How does a binder grip a surface where oily side chains sit among acidic ones and bare stretches of backbone? This site on a TfoX-like protein from Pseudonocardiaceae mixes all three across helices and loops, so a partner must cover nonpolar patches without stranding polar groups away from water.

The target sequence is: MTDTDVLDGLVTQLGSFGVRTSRLFGEPALKDVEGKTFACLHGGALACRLGQGTQAHTEAMAMGDTHLFDPSGKGRPMPDWVSLPEAHSARWAEFASAAMSVPH

The binder, a nanobody, starts as: QLQLVESGGGLVQAGGSMRLSCAASGTMGRRFMGWHRQAPGKQRELVAKIFLDYTKYDDSVKGRFTISRDNTKNTVYLQMNSLKVEDTAVYYCAAWDVRTVTWTYWGQGTQVTVSS

All structures and binding outcomes here come from computational prediction, and none is measured. Residues are numbered sequentially along each chain, not by an antibody scheme, and substitutions are always in the binder.

## Trial 1

What do M to I at position 28, in CDR1, and V to P at position 98, in CDR3, do together? They are predicted to be strongly beneficial and become the running best. Neither residue at 28 has a steady contact, and proline rests on the target's helical S97 and A98, as valine does. Binder W96 gains contact with target L14. Proline may shape the loop favorably, but the two effects cannot be separated.

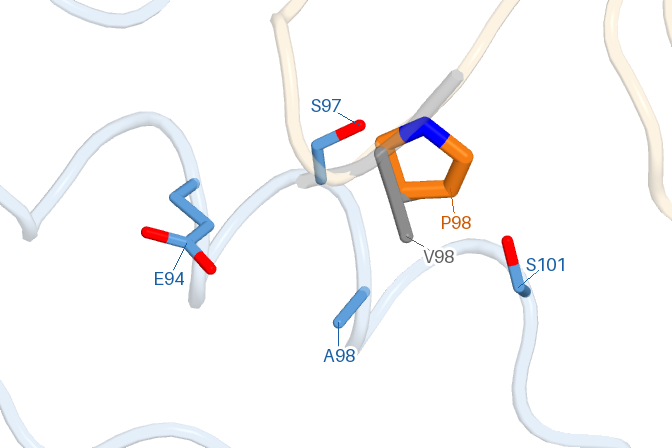
V to P at position 98 near target S97 and A98, with the old side chain gray, the new one orange and target residues blue. Throughout, dashed lines are the polar contacts of just the one model drawn; the description keeps to bonds found in a majority of the models.

## Trial 2

How does CDR3 take W to L at position 96 with P to H at position 98? The pair is predicted to be deleterious and is dropped. Leucine loses tryptophan's contacts with target L14 and F17, while histidine keeps target S97 but loses A98. Leucine may be too short, and histidine too bulky.

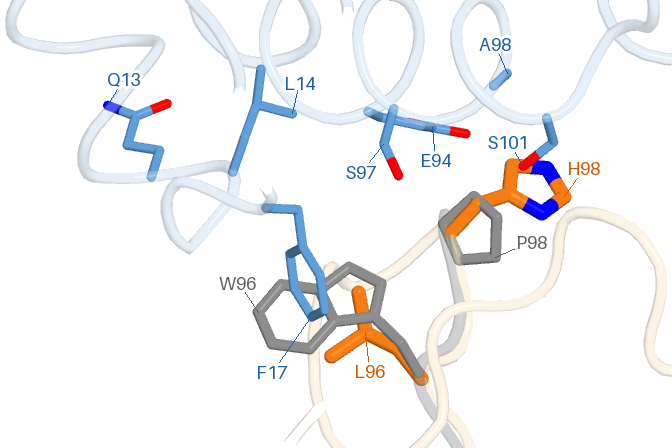
W to L at position 96 and P to H at position 98, near target L14, F17 and S97.

## Trial 3

What about F to P at position 32, in CDR1, with Y to F at position 54, in CDR2? The prediction is neutral, so the running best stands. Proline keeps target F17 but gives up M100. Phenylalanine covers target F17, G18 and V33 just as tyrosine does, suggesting that the ring matters more than its hydroxyl.

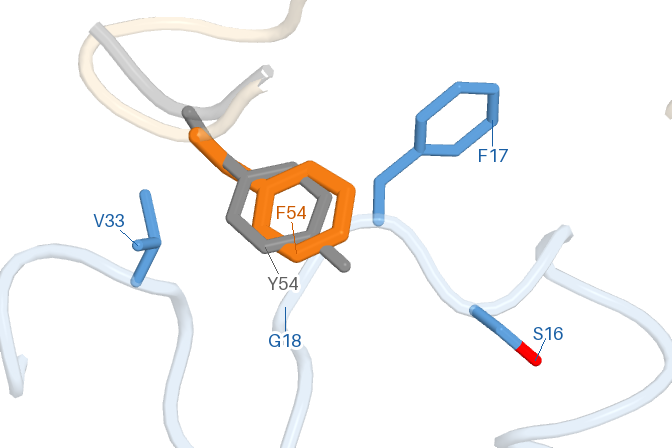
Y to F at position 54 beside target F17, G18 and V33.

## Trial 4

And if F to P at position 32 comes with F to Y at position 51, in CDR2? This is predicted to be beneficial, and both are carried forward. Proline again loses target M100. Tyrosine retains the ring's contacts with target F17, V33 and M100, adds D32, and hydrogen bonds to the M100 backbone. That bond is a plausible source of the gain, though no trial isolates it.

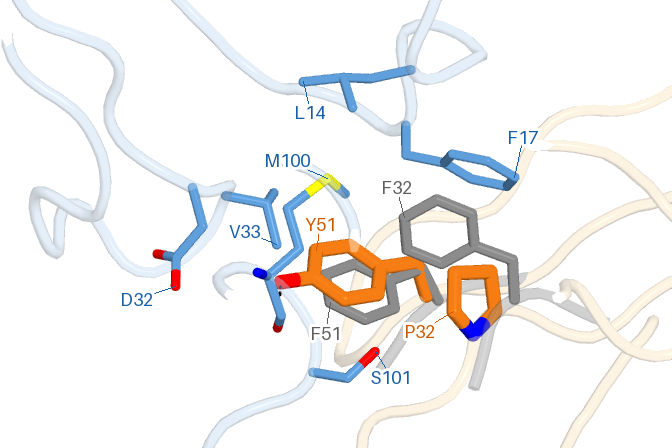
F to P at position 32 and F to Y at position 51, near target F17, D32 and M100.

## Trial 5

What does W to A at position 96 do alone? It is predicted to be strongly deleterious, and tryptophan stays. The large ring lies against target L14, G15 and F17 and hydrogen bonds to S97, whereas alanine makes no lasting contact. Binder P98 also comes off the helix, so tryptophan probably steadies its neighbors too.

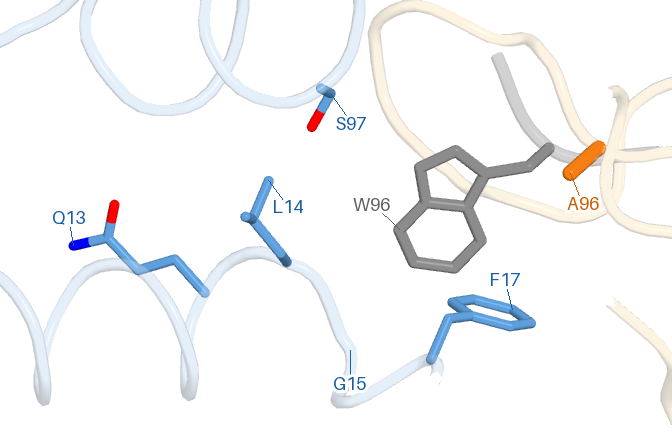
W to A at position 96 among target L14, G15, F17 and S97.

## Trial 6

What follows from R to D at position 30, in CDR1? A strongly deleterious effect is predicted, so arginine remains. It forms salt bridges with target D32 and E34 and hydrogen bonds to H104 and the V102 backbone. Aspartate keeps only the contacts with target S101 and P103, and its negative charge presumably suits the acidic loop poorly.

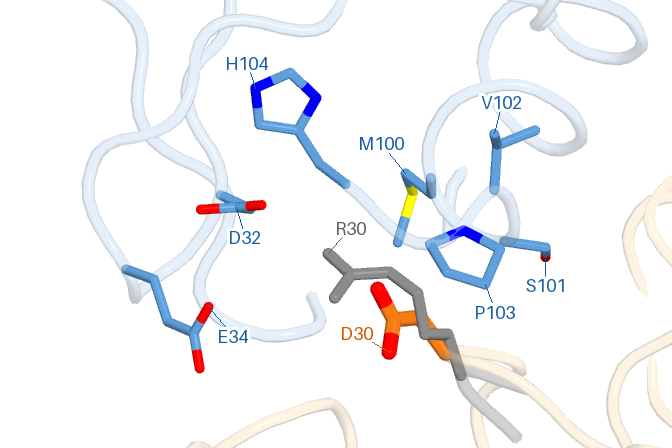
R to D at position 30 near target D32, E34 and P103.

## Trial 7

How do R to K at position 31, in CDR1, and P to G at position 98 fare? They are predicted to be strongly deleterious and are set aside. Either residue at 31 only grazes target S101. Glycine trades proline's packing against target S97 and A98 for a backbone hydrogen bond to S97, and binder W96 loses target L14 and G15. A floppier CDR3 is one possible cause.

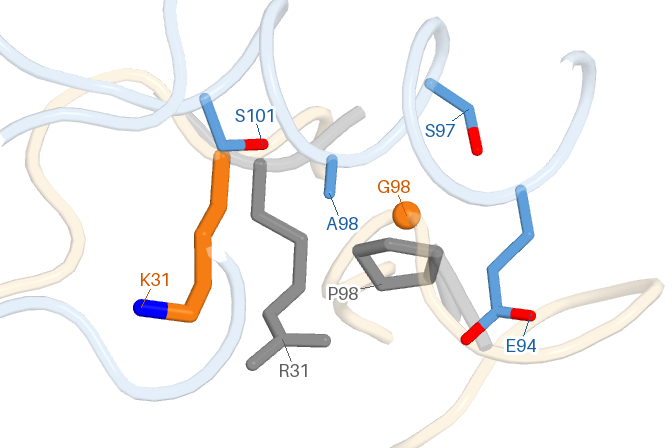
R to K at position 31 and P to G at position 98, with target S97, A98 and S101.

## Trial 8

What if R to I at position 30 accompanies W to A at position 96? The prediction is strongly deleterious, and neither is kept. The variant cannot be placed reliably on the target, so its contacts are unknown. It lacks both the charge that pairs with target D32 and E34 and the ring that covers L14 and F17.

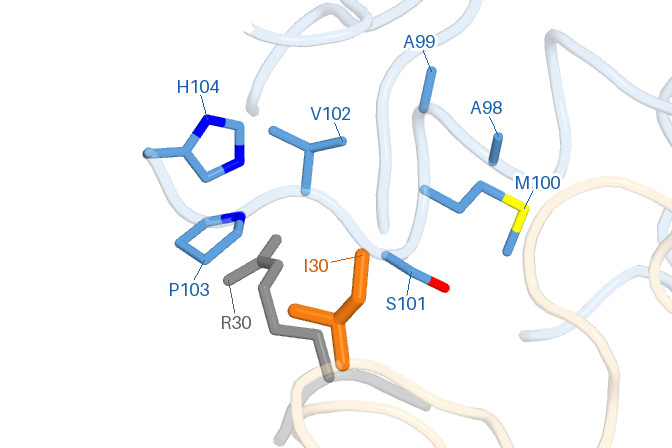
R to I at position 30, laid onto the earlier design's pose near target S101, V102 and P103.

## Trial 9

What comes of P to E at position 32? It is predicted to be strongly deleterious, leaving proline in place. No trustworthy bound arrangement emerges. Since both proline and phenylalanine here touch target F17, the likely difficulty is burying a charge against that nonpolar ring.

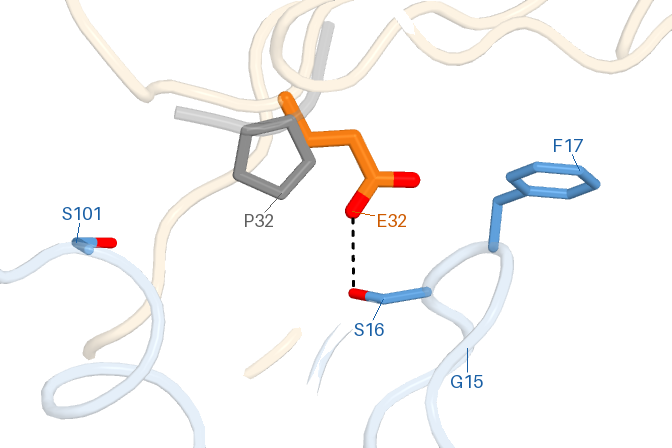
P to E at position 32 near target G15, S16 and F17.

## Trial 10

How about K to L at position 49, in CDR2, with V to E at position 101, in CDR3? This pair is predicted to be strongly deleterious and is discarded. Its placement on the target is uncertain. Leucine cannot supply lysine's hydrogen bond to the target's G15 backbone, and glutamate puts an acid where valine meets target L14, A93 and E94. Either could be responsible.

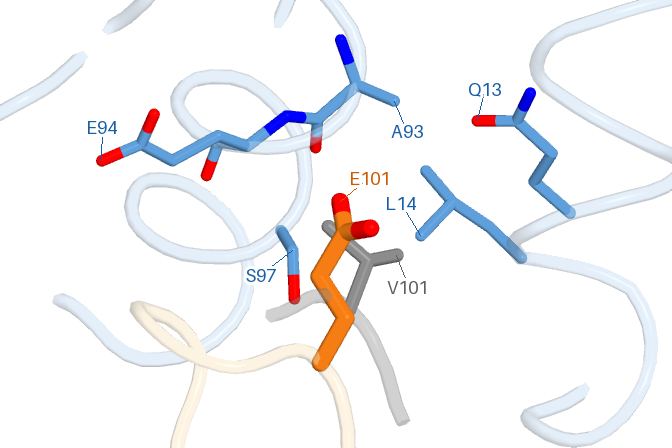
V to E at position 101 near target L14, A93 and E94.

## Trial 11

What happens with K to V at position 49 and Y to S at position 51? The predicted effect is strongly deleterious, and the running best holds. Both new residues still touch target F17, but the hydrogen bonds to the G15 and M100 backbones vanish, along with tyrosine's packing against D32, V33 and M100. Touching F17 is apparently not enough.

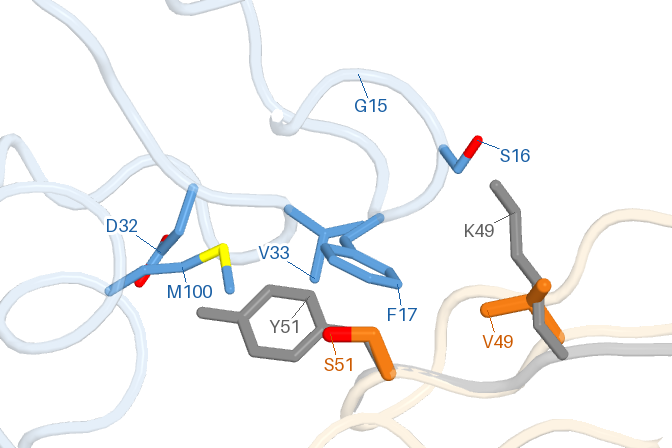
K to V at position 49 and Y to S at position 51, near target G15, F17 and M100.

## Trial 12

Where do K to M at position 49 and Y to N at position 54 lead? Together they are predicted to be strongly deleterious, and both are dropped. Methionine keeps target F17 but cannot bond to the G15 backbone. Asparagine gains hydrogen bonds to the target's S16 and F17 backbones while losing G18. Binder W96 and V101 both lose target L14, and the new bonds seem not to compensate.

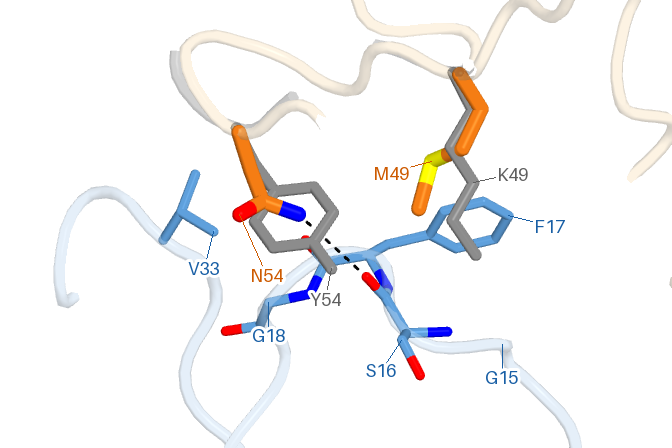
K to M at position 49 and Y to N at position 54, near target G15, S16 and F17.

## Trial 13

What is the effect of P to S at position 98 with V to L at position 101? It is predicted to be neutral, and the running best is unchanged. Serine preserves the contacts with target S97 and A98, so proline's ring appears dispensable here. Leucine keeps target A93 but loses L14 and E94, at no evident net cost.

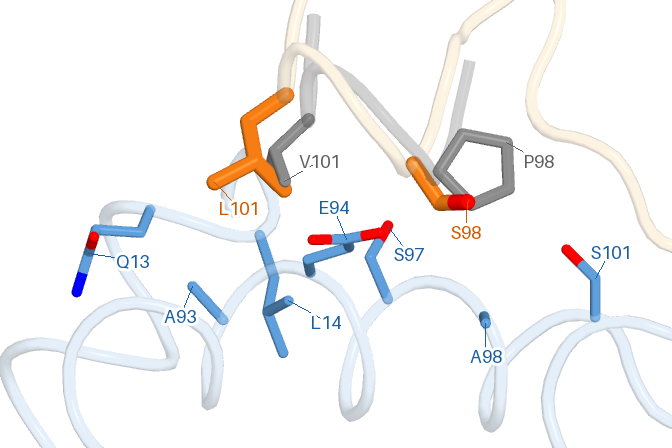
P to S at position 98 and V to L at position 101, near target A93, S97 and A98.

## Trial 14

How does CDR2 respond to Y to W at position 51 and Y to F at position 54? The combination is predicted to be deleterious and is not adopted. Contacts at 54 stay the same. Tryptophan reaches target V19 but loses V33 and the hydrogen bond to the M100 backbone, making position 51 the likelier cause.

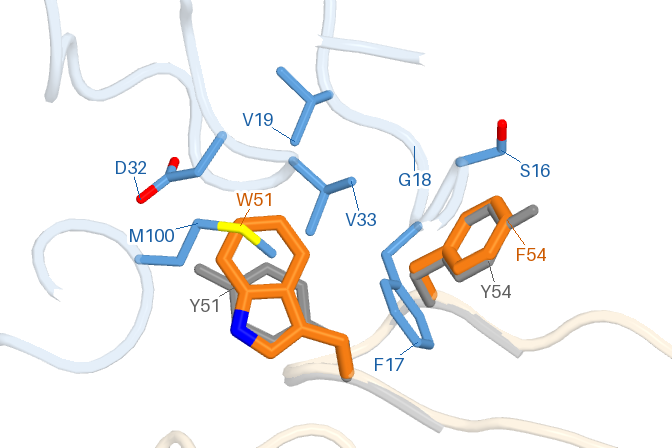
Y to W at position 51 and Y to F at position 54, near target F17, V19 and M100.

## Trial 15

What about L to D at position 52, also in CDR2, with Y to N at position 54? Predicted to be strongly deleterious, the pair is left behind. Leucine lies against target V33 and E34, whereas aspartate brings a like charge close to D32 and E34, and binder R30 loses its bridge to target E34. Asparagine gives up target F17 and G18. Repulsion and lost packing probably both contribute.

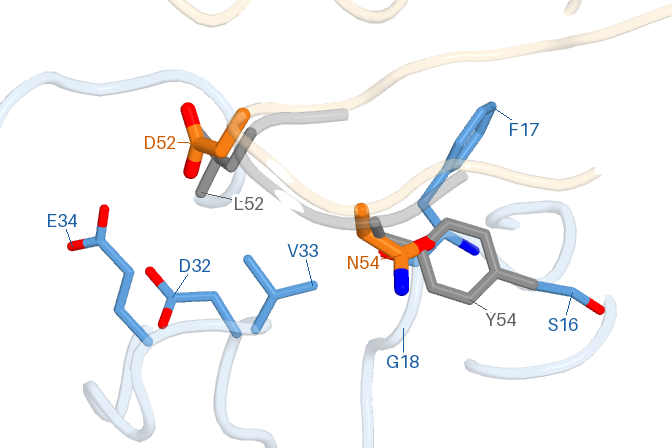
L to D at position 52 and Y to N at position 54, near target F17, D32 and E34.

## Trial 16

What do R to K at position 99 and V to D at position 101 do in CDR3? They are predicted to be strongly deleterious, so neither stays. The variant has no dependable pose. Arginine only brushes target Q55 and E94 in the running best, and lysine preserves its charge, so suspicion falls on aspartate replacing valine beside target L14 and acidic E94.

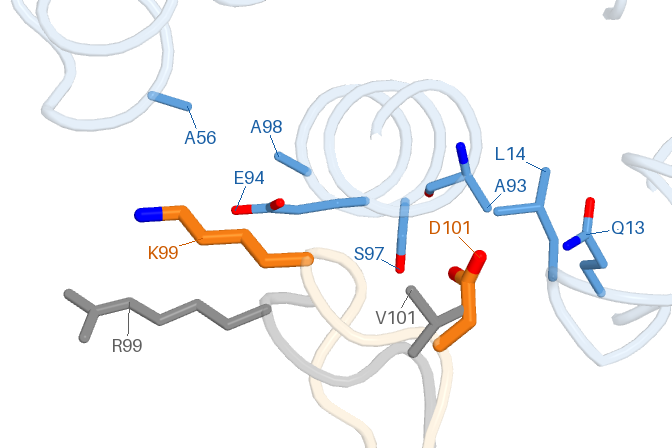
R to K at position 99 and V to D at position 101, laid onto the earlier design's pose near target L14 and E94.

## Trial 17

How does T to G at position 104, in CDR3, fare? It is predicted to be beneficial and joins the running best. Neither residue touches the target consistently, so the contacts do not explain the gain.

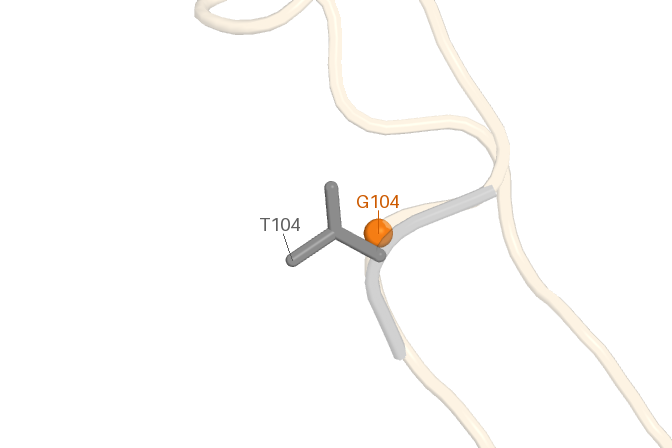
T to G at position 104, with no target residue close enough to draw.

## Trial 18

What does K to T at position 49 do? The substitution is predicted to be deleterious, and lysine is retained. Threonine still touches target F17, but the hydrogen bond to the G15 backbone goes, as does binder W96's contact with that glycine. This single change suggests that lysine's long reach and amino group matter.

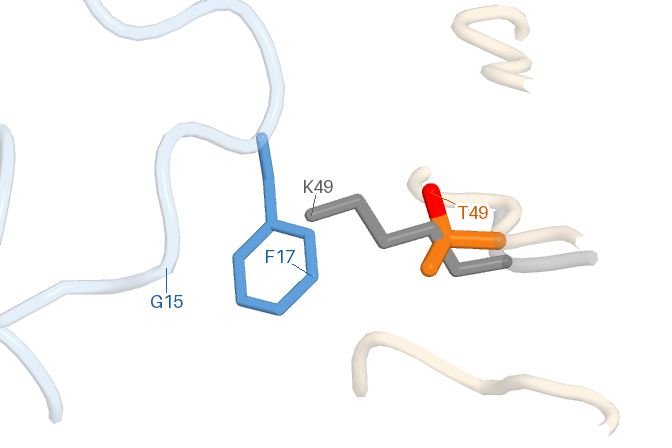
K to T at position 49 beside target G15 and F17.

## What the target wants

The overall best design comes from trial 17 and is predicted to bind far better than the start. It carries I28, P32, Y51, P98 and G104, and reads: QLQLVESGGGLVQAGGSMRLSCAASGTIGRRPMGWHRQAPGKQRELVAKIYLDYTKYDDSVKGRFTISRDNTKNTVYLQMNSLKVEDTAVYYCAAWDPRTVTWGYWGQGTQVTVSS

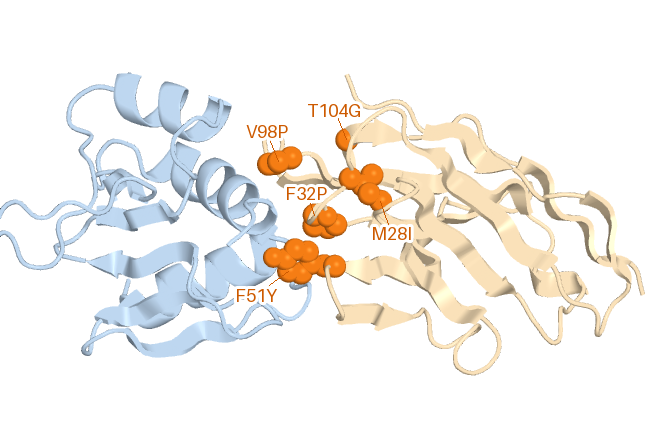
The final complex, with the target pale blue, the binder pale orange and side chains that differ from the start as orange spheres.

The predictions favor surrounding target F17 with nonpolar surface while hydrogen bonding to the groups nearby. On the binder, that means tryptophan at 96, tyrosine at 51 for the target's M100 backbone, lysine at 49 for its G15 backbone, and an aromatic ring at 54. They also favor arginine at 30, opposite the target's acidic D32 and E34. Along the target helix, proline or serine appears to serve at binder position 98, and valine or leucine at 101.

The predictions disfavor acids at binder positions 30 and 32, shrinking the tryptophan at 96, and replacing the lysine at 49. With less certainty, because these substitutions come in pairs, they also argue against acids at 52 and 101, glycine or histidine at 98, serine or tryptophan at 51, and asparagine at 54.